Fitting a nanobody to a DUF6881 domain

How can a binder cover an oily patch that is ringed by acids? That is the problem posed by this site on a DUF6881 domain-containing protein from Micrococcales. The binder is a nanobody, numbered sequentially along its chain, as is the target. All structures and effects on binding here are a model's predictions, not measurements.

Target: MISYLKVVWHHEFDDEPVFLFSEIEDGWEIRKVEKFRDGRSQYAGPEGSTGDTMLSETPMPSPAEIAEDPQFTLETIDTEDFDLEWRGAGGG

Starting nanobody: QVQLQESGGGLVQAGGSLRLSCAASGISLSSYDVAWYRQTPGKQRERIAIIPIINMIGYVDSVKGRFTISRDDAKNTMYLQMNSLIPEDTAVYYCNLEKVTYTDEEDFWGRGTQVTVSS

This is the structural model for those sequences.
């Protein structure tokens, strides 16, 4: 089963990603886009990655677990939303 | 009983590298934000690196590009790789596990390990 998430990470760092877009298959992240405050995007997937972005090496936490954490705002997105960000980051 | 045990500190020449480890017992890392802090005498403890429960990593500017935080949930251990060390990195380094929810707050600290960078 494939699902898609958008996570807003609320933090005070100057140059760290503020958005995560994930494509998740059976609990595992298989594609990822990280977007920064300045609009710059980086990606990771089966055919490569940019910058220091890398896929999760452990199963993703459940949506409920993410939603309980005040540092995050969680949004379920669809395939079209994810693919827009993926292409915008250069993923193909 | 939750315990966090740092290791890998010590004396190193400027330009050198150290790898700090923090082994957790009585608690699983997988449910917590993992972080490293440091403190110099007379100053407040400063968070320098964090991995929240999602694999998104944050560093303060003073260490970004030189330090790398990582976690190994299978070994229940987090790490801090410190490269290109400078005397200003001299401090006591602490590992930290934190979980904040709308109803609860958990916060666990190691005892700290001294890192001294000589010129």
């Amino acid at each position: 089963m494939i699902s898609y998430l958008k996570v807003v990470w609320h933090h005070e760092f100057d140059d760290e990603p503020v958005f995560l877009f994930s494509e998740i298959e059976d609990g595992w992240e298989i594609r990822k886009v990280e977007k920064f405050r300045d609009g710059r995007s980086q990606y990771a997937g089966p055919e490569g990655s940019t910058g220091d972005t890398m896929l999760s090496e452990t199963p993703m936490p459940s949506p409920a677990e993410i939603a309980e954490d005040p540092q995050f705002t969680l949004e379920t997105i669809d395939t079209e939303d994810f693919d827009l960000e993926w292409r915008g980051a250069g993923g193909g | 009983q939750v315990q966090l045990q740092e290791s890998g500190g010590g004396l190193v020449q400027a330009g050198g590298s150290l790898r700090l480890s923090c082994a957790a017992s009585g608690i699983s890392l997988s449910s917590y934000d993992v972080a490293w802090y440091r403190q110099t005498p007379g100053k407040q403890r400063e968070r320098i690196a964090i991995i929240p429960i999602i694999n998104m990593i944050g560093y303060v500017d003073s260490v970004k590009g030189r330090f790398t935080i990582s976690r190994d949930d299978a070994k229940n251990t987090m790490y801090l790789q410190m490269n290109s060390l400078i005397p200003e990195d001299t401090a006591v380094y602490y590992c930290n596990l934190e979980k904040v929810t709308y109803t609860d707050e958990e916060d666990f600290w190691g005892r700290g390990t001294q890192v001294t960078v000589s010129s």

The binder's CDR2 loop covers the target's Trp9, Leu20 and Phe72, while CDR3 lies against its Glu68 and Pro70. Every change is made to binder residues in the best design so far, and is judged against that design.

Does Met56→Trp improve binding? This CDR2 methionine rests on the target's Trp9, Pro17 and Leu20. No, predicted binding falls sharply. The model finds no reliable placement, perhaps because a rigid indole cannot follow a space that suits a flexible chain.

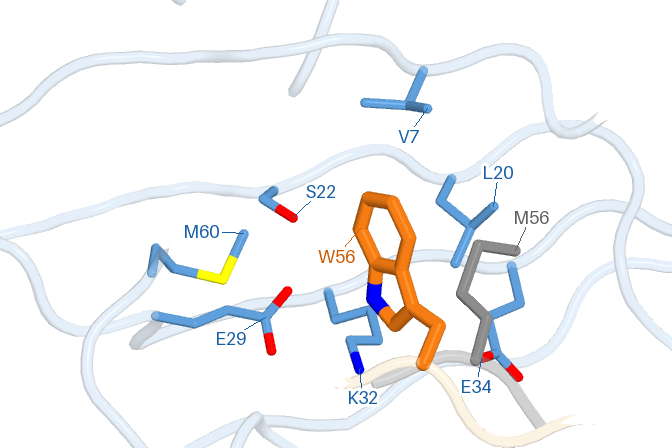
Met56→Trp near the target's Leu20, Lys32 and Glu34, with the old side chain gray, the new one orange and target residues blue. These views use one predicted model apiece and draw its polar contacts as dashes; the text follows the consensus of the predictions, so the two can differ.

What happens with Tyr59→Asp, at a CDR2 residue whose backbone hydrogen-bonds to the target's Glu16? Predicted binding gets much weaker, and the pose becomes uncertain. The added negative charge may be repelled by the target's Asp15 and Glu16.

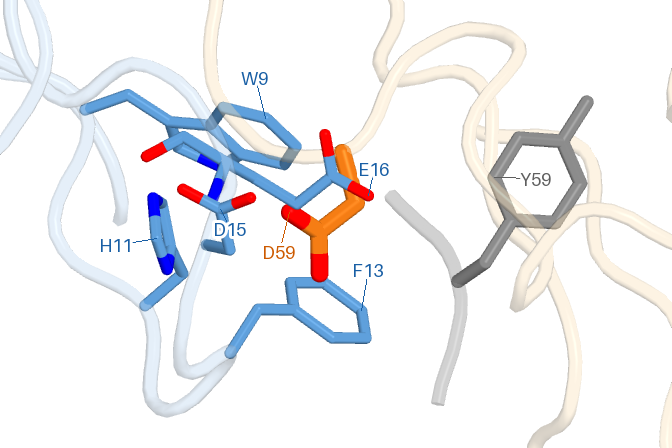
Tyr59→Asp laid onto the earlier pose, near the target's Asp15 and Glu16.

What would you expect from Gly58→Leu, where CDR2 just brushes the target's Trp9, Phe13 and Glu16? It is predicted to weaken binding greatly, leaving no dependable pose. There may be no room for a side chain, or the loop may need glycine's backbone freedom.

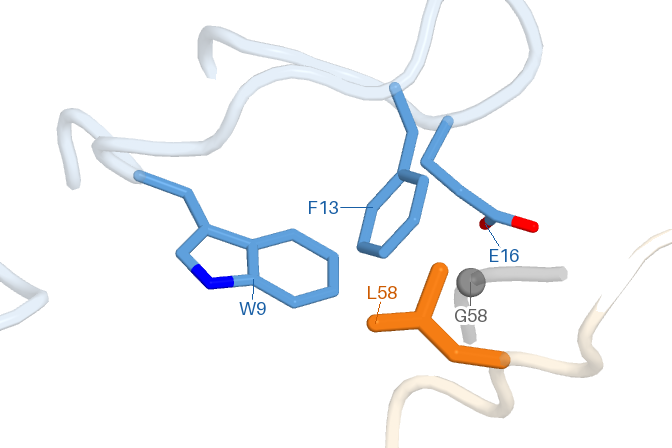
Gly58→Leu beside the target's Trp9, Phe13 and Glu16.

Suppose Ile54→Leu alters the CDR2 residue nestled among the target's Val7, Leu20, Ile66 and Phe72. Would the binder be poorer? Yes, far poorer in the prediction, with no convincing placement. The two side chains are equal in size, so the position of the branch probably matters.

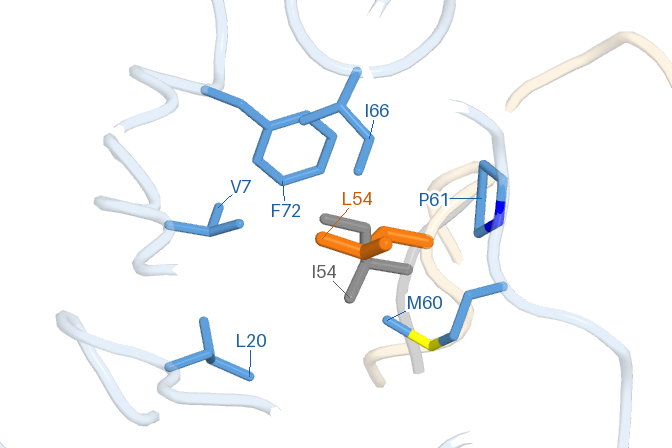
Ile54→Leu among the target's Val7, Leu20, Ile66 and Phe72.

Does Gly58→Leu + Thr101→Phe help? The glycine grazes the target's Trp9, Phe13 and Glu16, and the CDR3 threonine leans on its Glu68. No, modelled binding is much worse and the pose unresolved. Leu58 did this alone, so we learn little about Phe101.

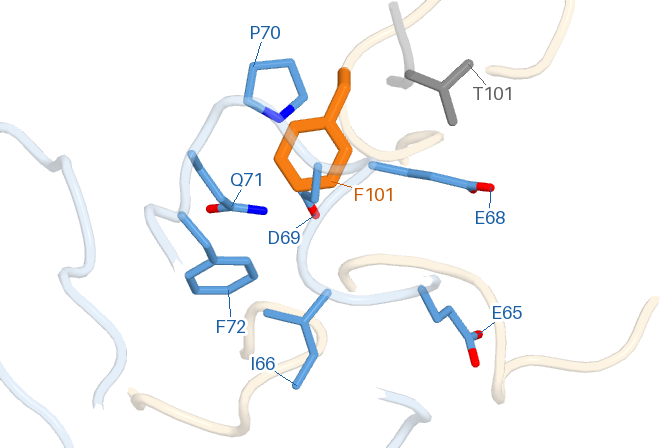
Thr101→Phe laid onto the earlier pose, near the target's Glu68 and Pro70.

What follows from Ile50→Arg, where CDR2 meets the target's Trp9 and Phe13? Computed binding drops steeply, with no trustworthy pose. Although acids lie nearby, burying a charge against these rings is probably costly.

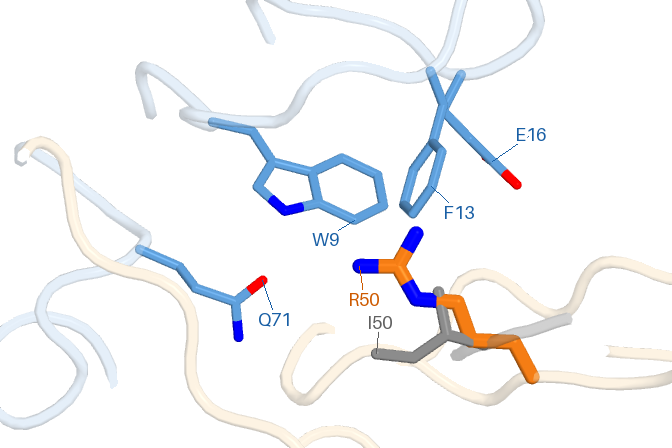
Ile50→Arg beside the target's Trp9, Phe13 and Glu16.

How should Asp33→Val + Tyr102→Pro affect binding? The CDR1 aspartate hydrogen-bonds to the target's Gln71 but sits near the like-charged Asp69, and the CDR3 tyrosine lies on its Glu68 and Pro70. The pair is predicted to weaken binding greatly, and the placement is uncertain. Losing either the hydrogen bond or the ring could be responsible.

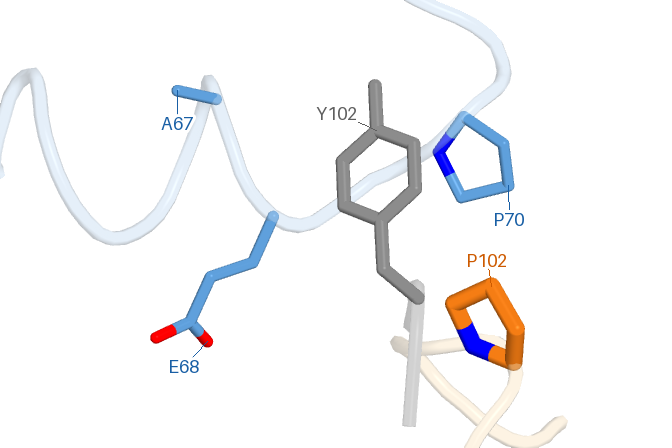
Tyr102→Pro near the target's Ala67, Glu68 and Pro70.

Suppose CDR2 carries Pro52→Leu + Ile57→Val. The proline sits on the target's Trp9 and Phe72, while the isoleucine skims its Trp9 and Glu16. Would binding suffer? Yes, severely by prediction, and no firm pose emerges. Leucine may crowd the rings, though neither change is tested alone.

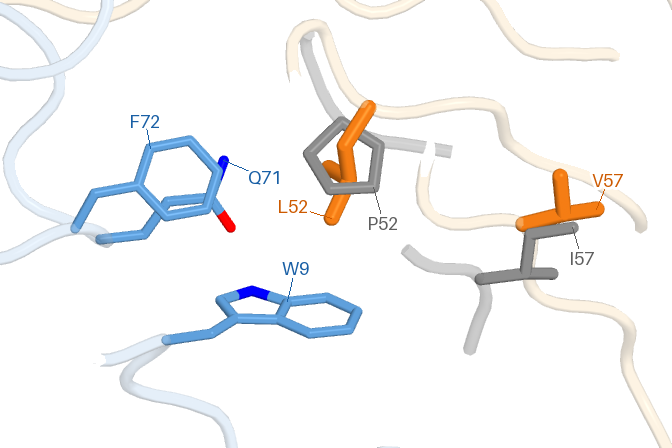
Pro52→Leu + Ile57→Val, with the target's Trp9, Gln71 and Phe72.

Does Tyr59→Phe + Tyr102→Phe strengthen binding? The first tyrosine makes the backbone bond to the target's Glu16, and the second covers its Glu68 and Pro70. No, predicted binding is weaker. Both phenylalanines keep those contacts, but the binder's Ile53 loses touch with the target's Phe72. One or both hydroxyls may help, though the contacts do not show how.

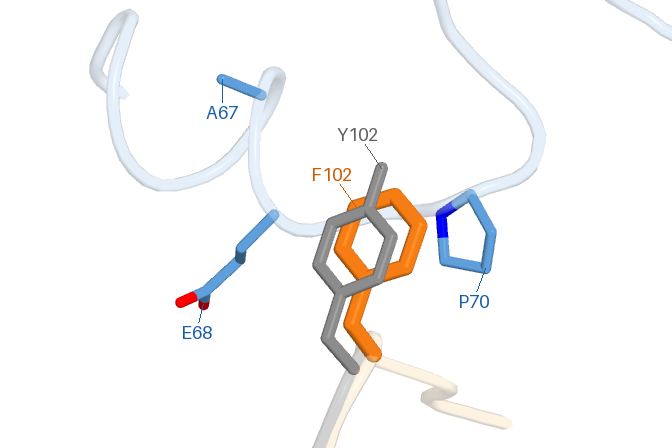
Tyr102→Phe beside the target's Ala67, Glu68 and Pro70.

What happens with Pro52→Val, again at the contact with the target's Trp9 and Phe72? Predicted binding improves, and this becomes the best design so far. Valine keeps both rings and adds the target's Gln71. The binder's Asn55 gains a hydrogen bond to the target's Ser56, its Val60 reaches Phe13, and its Tyr102 forms a backbone-to-backbone bond with Glu68. In exchange, the binder's Ile54 leaves the target's Val7 and Leu20, and Asn55 loses its backbone bond to Lys32. Replacing proline with a similarly compact residue may let the loop resettle.

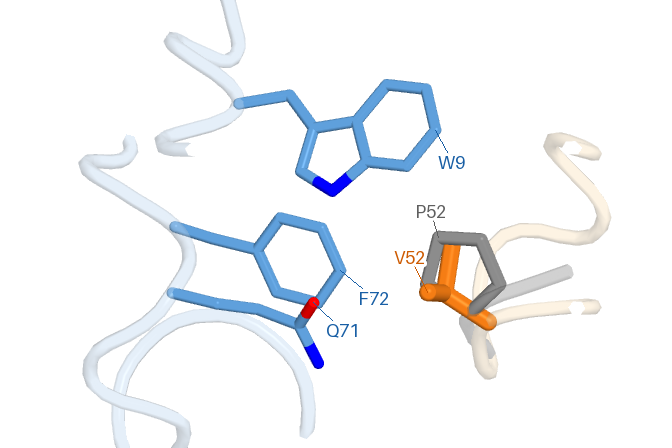
Pro52→Val beside the target's Trp9, Gln71 and Phe72.

With Val52 in place, what would you expect from Ile57→Arg, at a residue only lightly touching the target's Trp9 and Glu16? It is predicted to strengthen binding, and it is carried forward. Arginine also grazes the target's Met54 and Glu57, while the binder's Ile54 slips off the target's Pro61. No salt bridge appears, but a positive charge may suit these acidic surroundings.

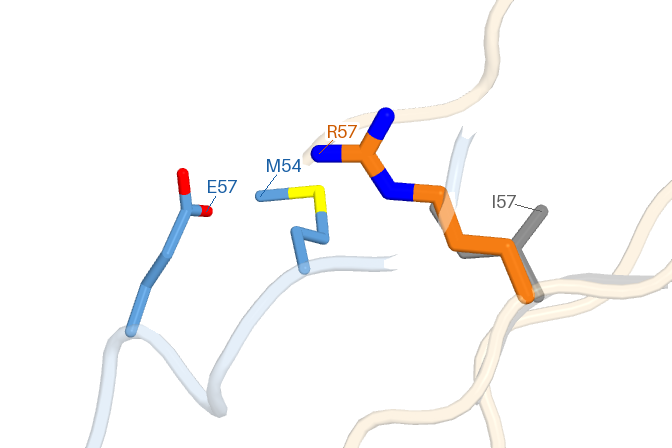
Ile57→Arg near the target's Met54 and Glu57.

Suppose Asp33→Pro replaces the aspartate that bonds to the target's Gln71 and lies near its Asp69. Would the binder be poorer? Yes, much poorer in the model. The pose shifts, proline scarcely reaches Asp69, and the binder's Val52 and Asn55 lose the target's Gln71 and Ser56 respectively. The hydrogen bond may be worth more than the repulsion costs, or proline may distort CDR1.

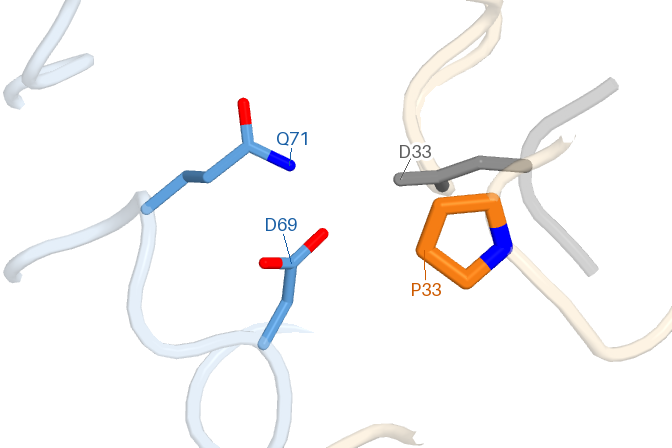
Asp33→Pro near the target's Asp69 and Gln71.

Does Val52→Leu + Asn55→Ile improve binding? In CDR2, the valine contacts the target's Trp9, Gln71 and Phe72, and the asparagine hydrogen-bonds to its Ser56 and Thr58. No, predicted binding is far weaker, without a credible pose. Isoleucine cannot make those side-chain bonds and leucine may be too long, but their effects cannot be separated.

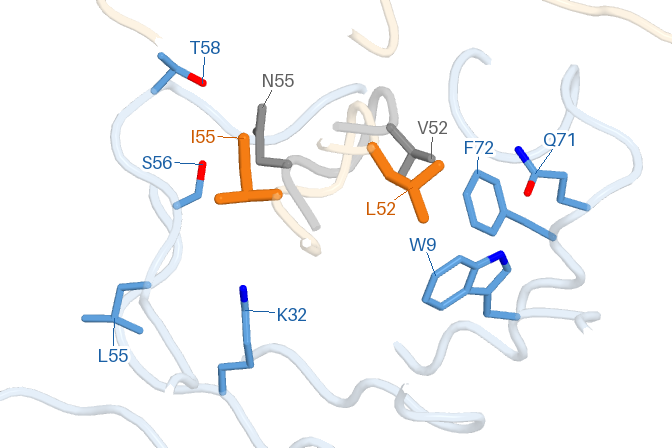
Val52→Leu + Asn55→Ile, with the target's Trp9, Ser56, Thr58 and Phe72.

What happens with Val52→Ile + Ile54→Phe? The valine touches the target's Trp9, Gln71 and Phe72, and the isoleucine now rests on its Ile66 and Phe72. Computed binding gets much weaker, and the model cannot settle on a placement. Together, the larger side chains may overfill the patch.

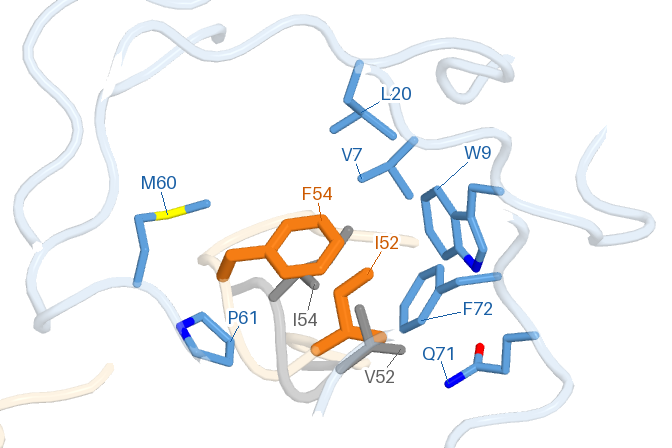
Val52→Ile + Ile54→Phe, with the target's Trp9, Leu20 and Phe72.

What would you expect from Ile54→Leu alongside Val52 and Arg57, where the isoleucine contacts the target's Ile66 and Phe72? Predicted binding weakens, though a pose holds this time. Leucine keeps both partners and adds the target's Val7, Leu20 and Pro61, but the binder's Met56 loses the target's Pro17. More contacts need not mean a better fit, and leucine may disturb its neighbors.

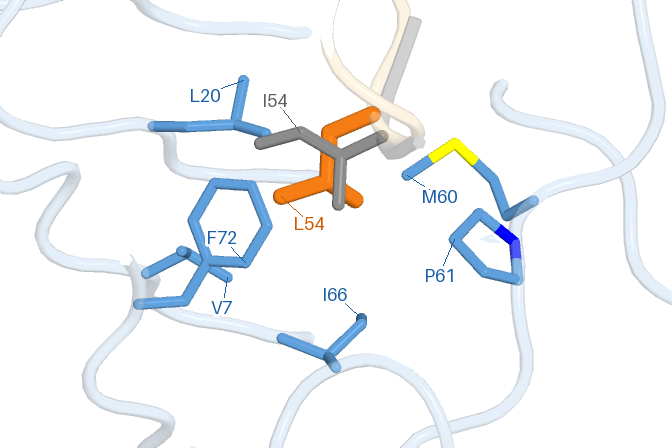
Ile54→Leu among the target's Val7, Leu20, Pro61, Ile66 and Phe72.

Suppose we make Tyr59→His + Val100→Thr. The tyrosine's backbone bonds to the target's Glu16, and the CDR3 valine leans on its Pro70. Would binding suffer? No, it is predicted to improve, and both changes are kept. Histidine retains the backbone bond, while threonine only skims the target's Glu68, Asp69 and Pro70. The binder's Ile50, Ile53 and Ile54 pick up the target's Trp9, Pro61 and Val7 respectively, though Val52 loses Gln71 and Asn55 its bond to Thr58. Polar, non-acidic residues may suit the rim, but neither change can be credited alone.

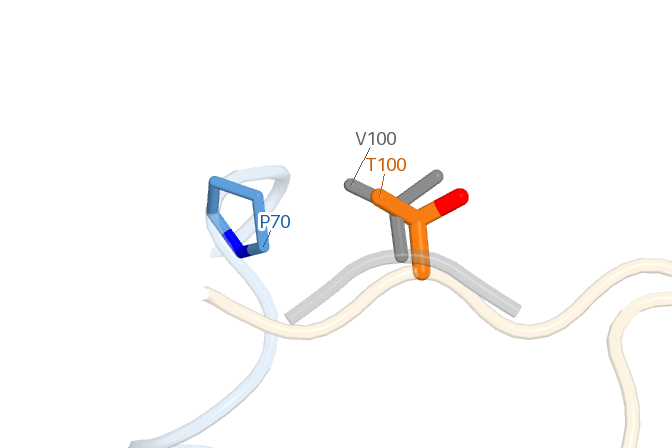
Val100→Thr beside the target's Pro70.

The best design overall carries Pro52→Val + Ile57→Arg + Tyr59→His + Val100→Thr and is predicted to bind far better than the start. In its confidently modelled interface, Arg57 also hydrogen-bonds to the backbone of the target's Asp52.

Final nanobody: QVQLQESGGGLVQAGGSLRLSCAASGISLSSYDVAWYRQTPGKQRERIAIIVIINMRGHVDSVKGRFTISRDDAKNTMYLQMNSLIPEDTAVYYCNLEKTTYTDEEDFWGRGTQVTVSS

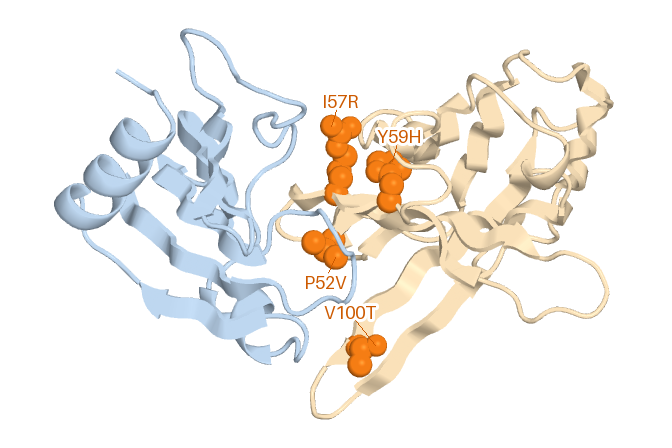
The whole final complex, with the target pale blue, the binder pale orange and changed side chains as orange spheres.

For this target, the predictions favor a closely fitted, nonpolar CDR2: the binder's Ile50, Val52, Ile53, Ile54 and Met56 over the target's Trp9, Phe13, Leu20, Pro61 and Phe72, with glycine kept at binder position 58. Around that core they favor polar partners: the binder's Asp33 for the target's Gln71, Asn55 for Ser56, Arg57 near Asp52, framework Lys64 for its salt bridges to Asp15 and Glu16, and Tyr102 along Glu68 and Pro70. His59 and Thr100 are favored as a pair. They argue against extra bulk or a buried charge in the core, leucine at binder position 54, aspartate at 59 and proline at 33.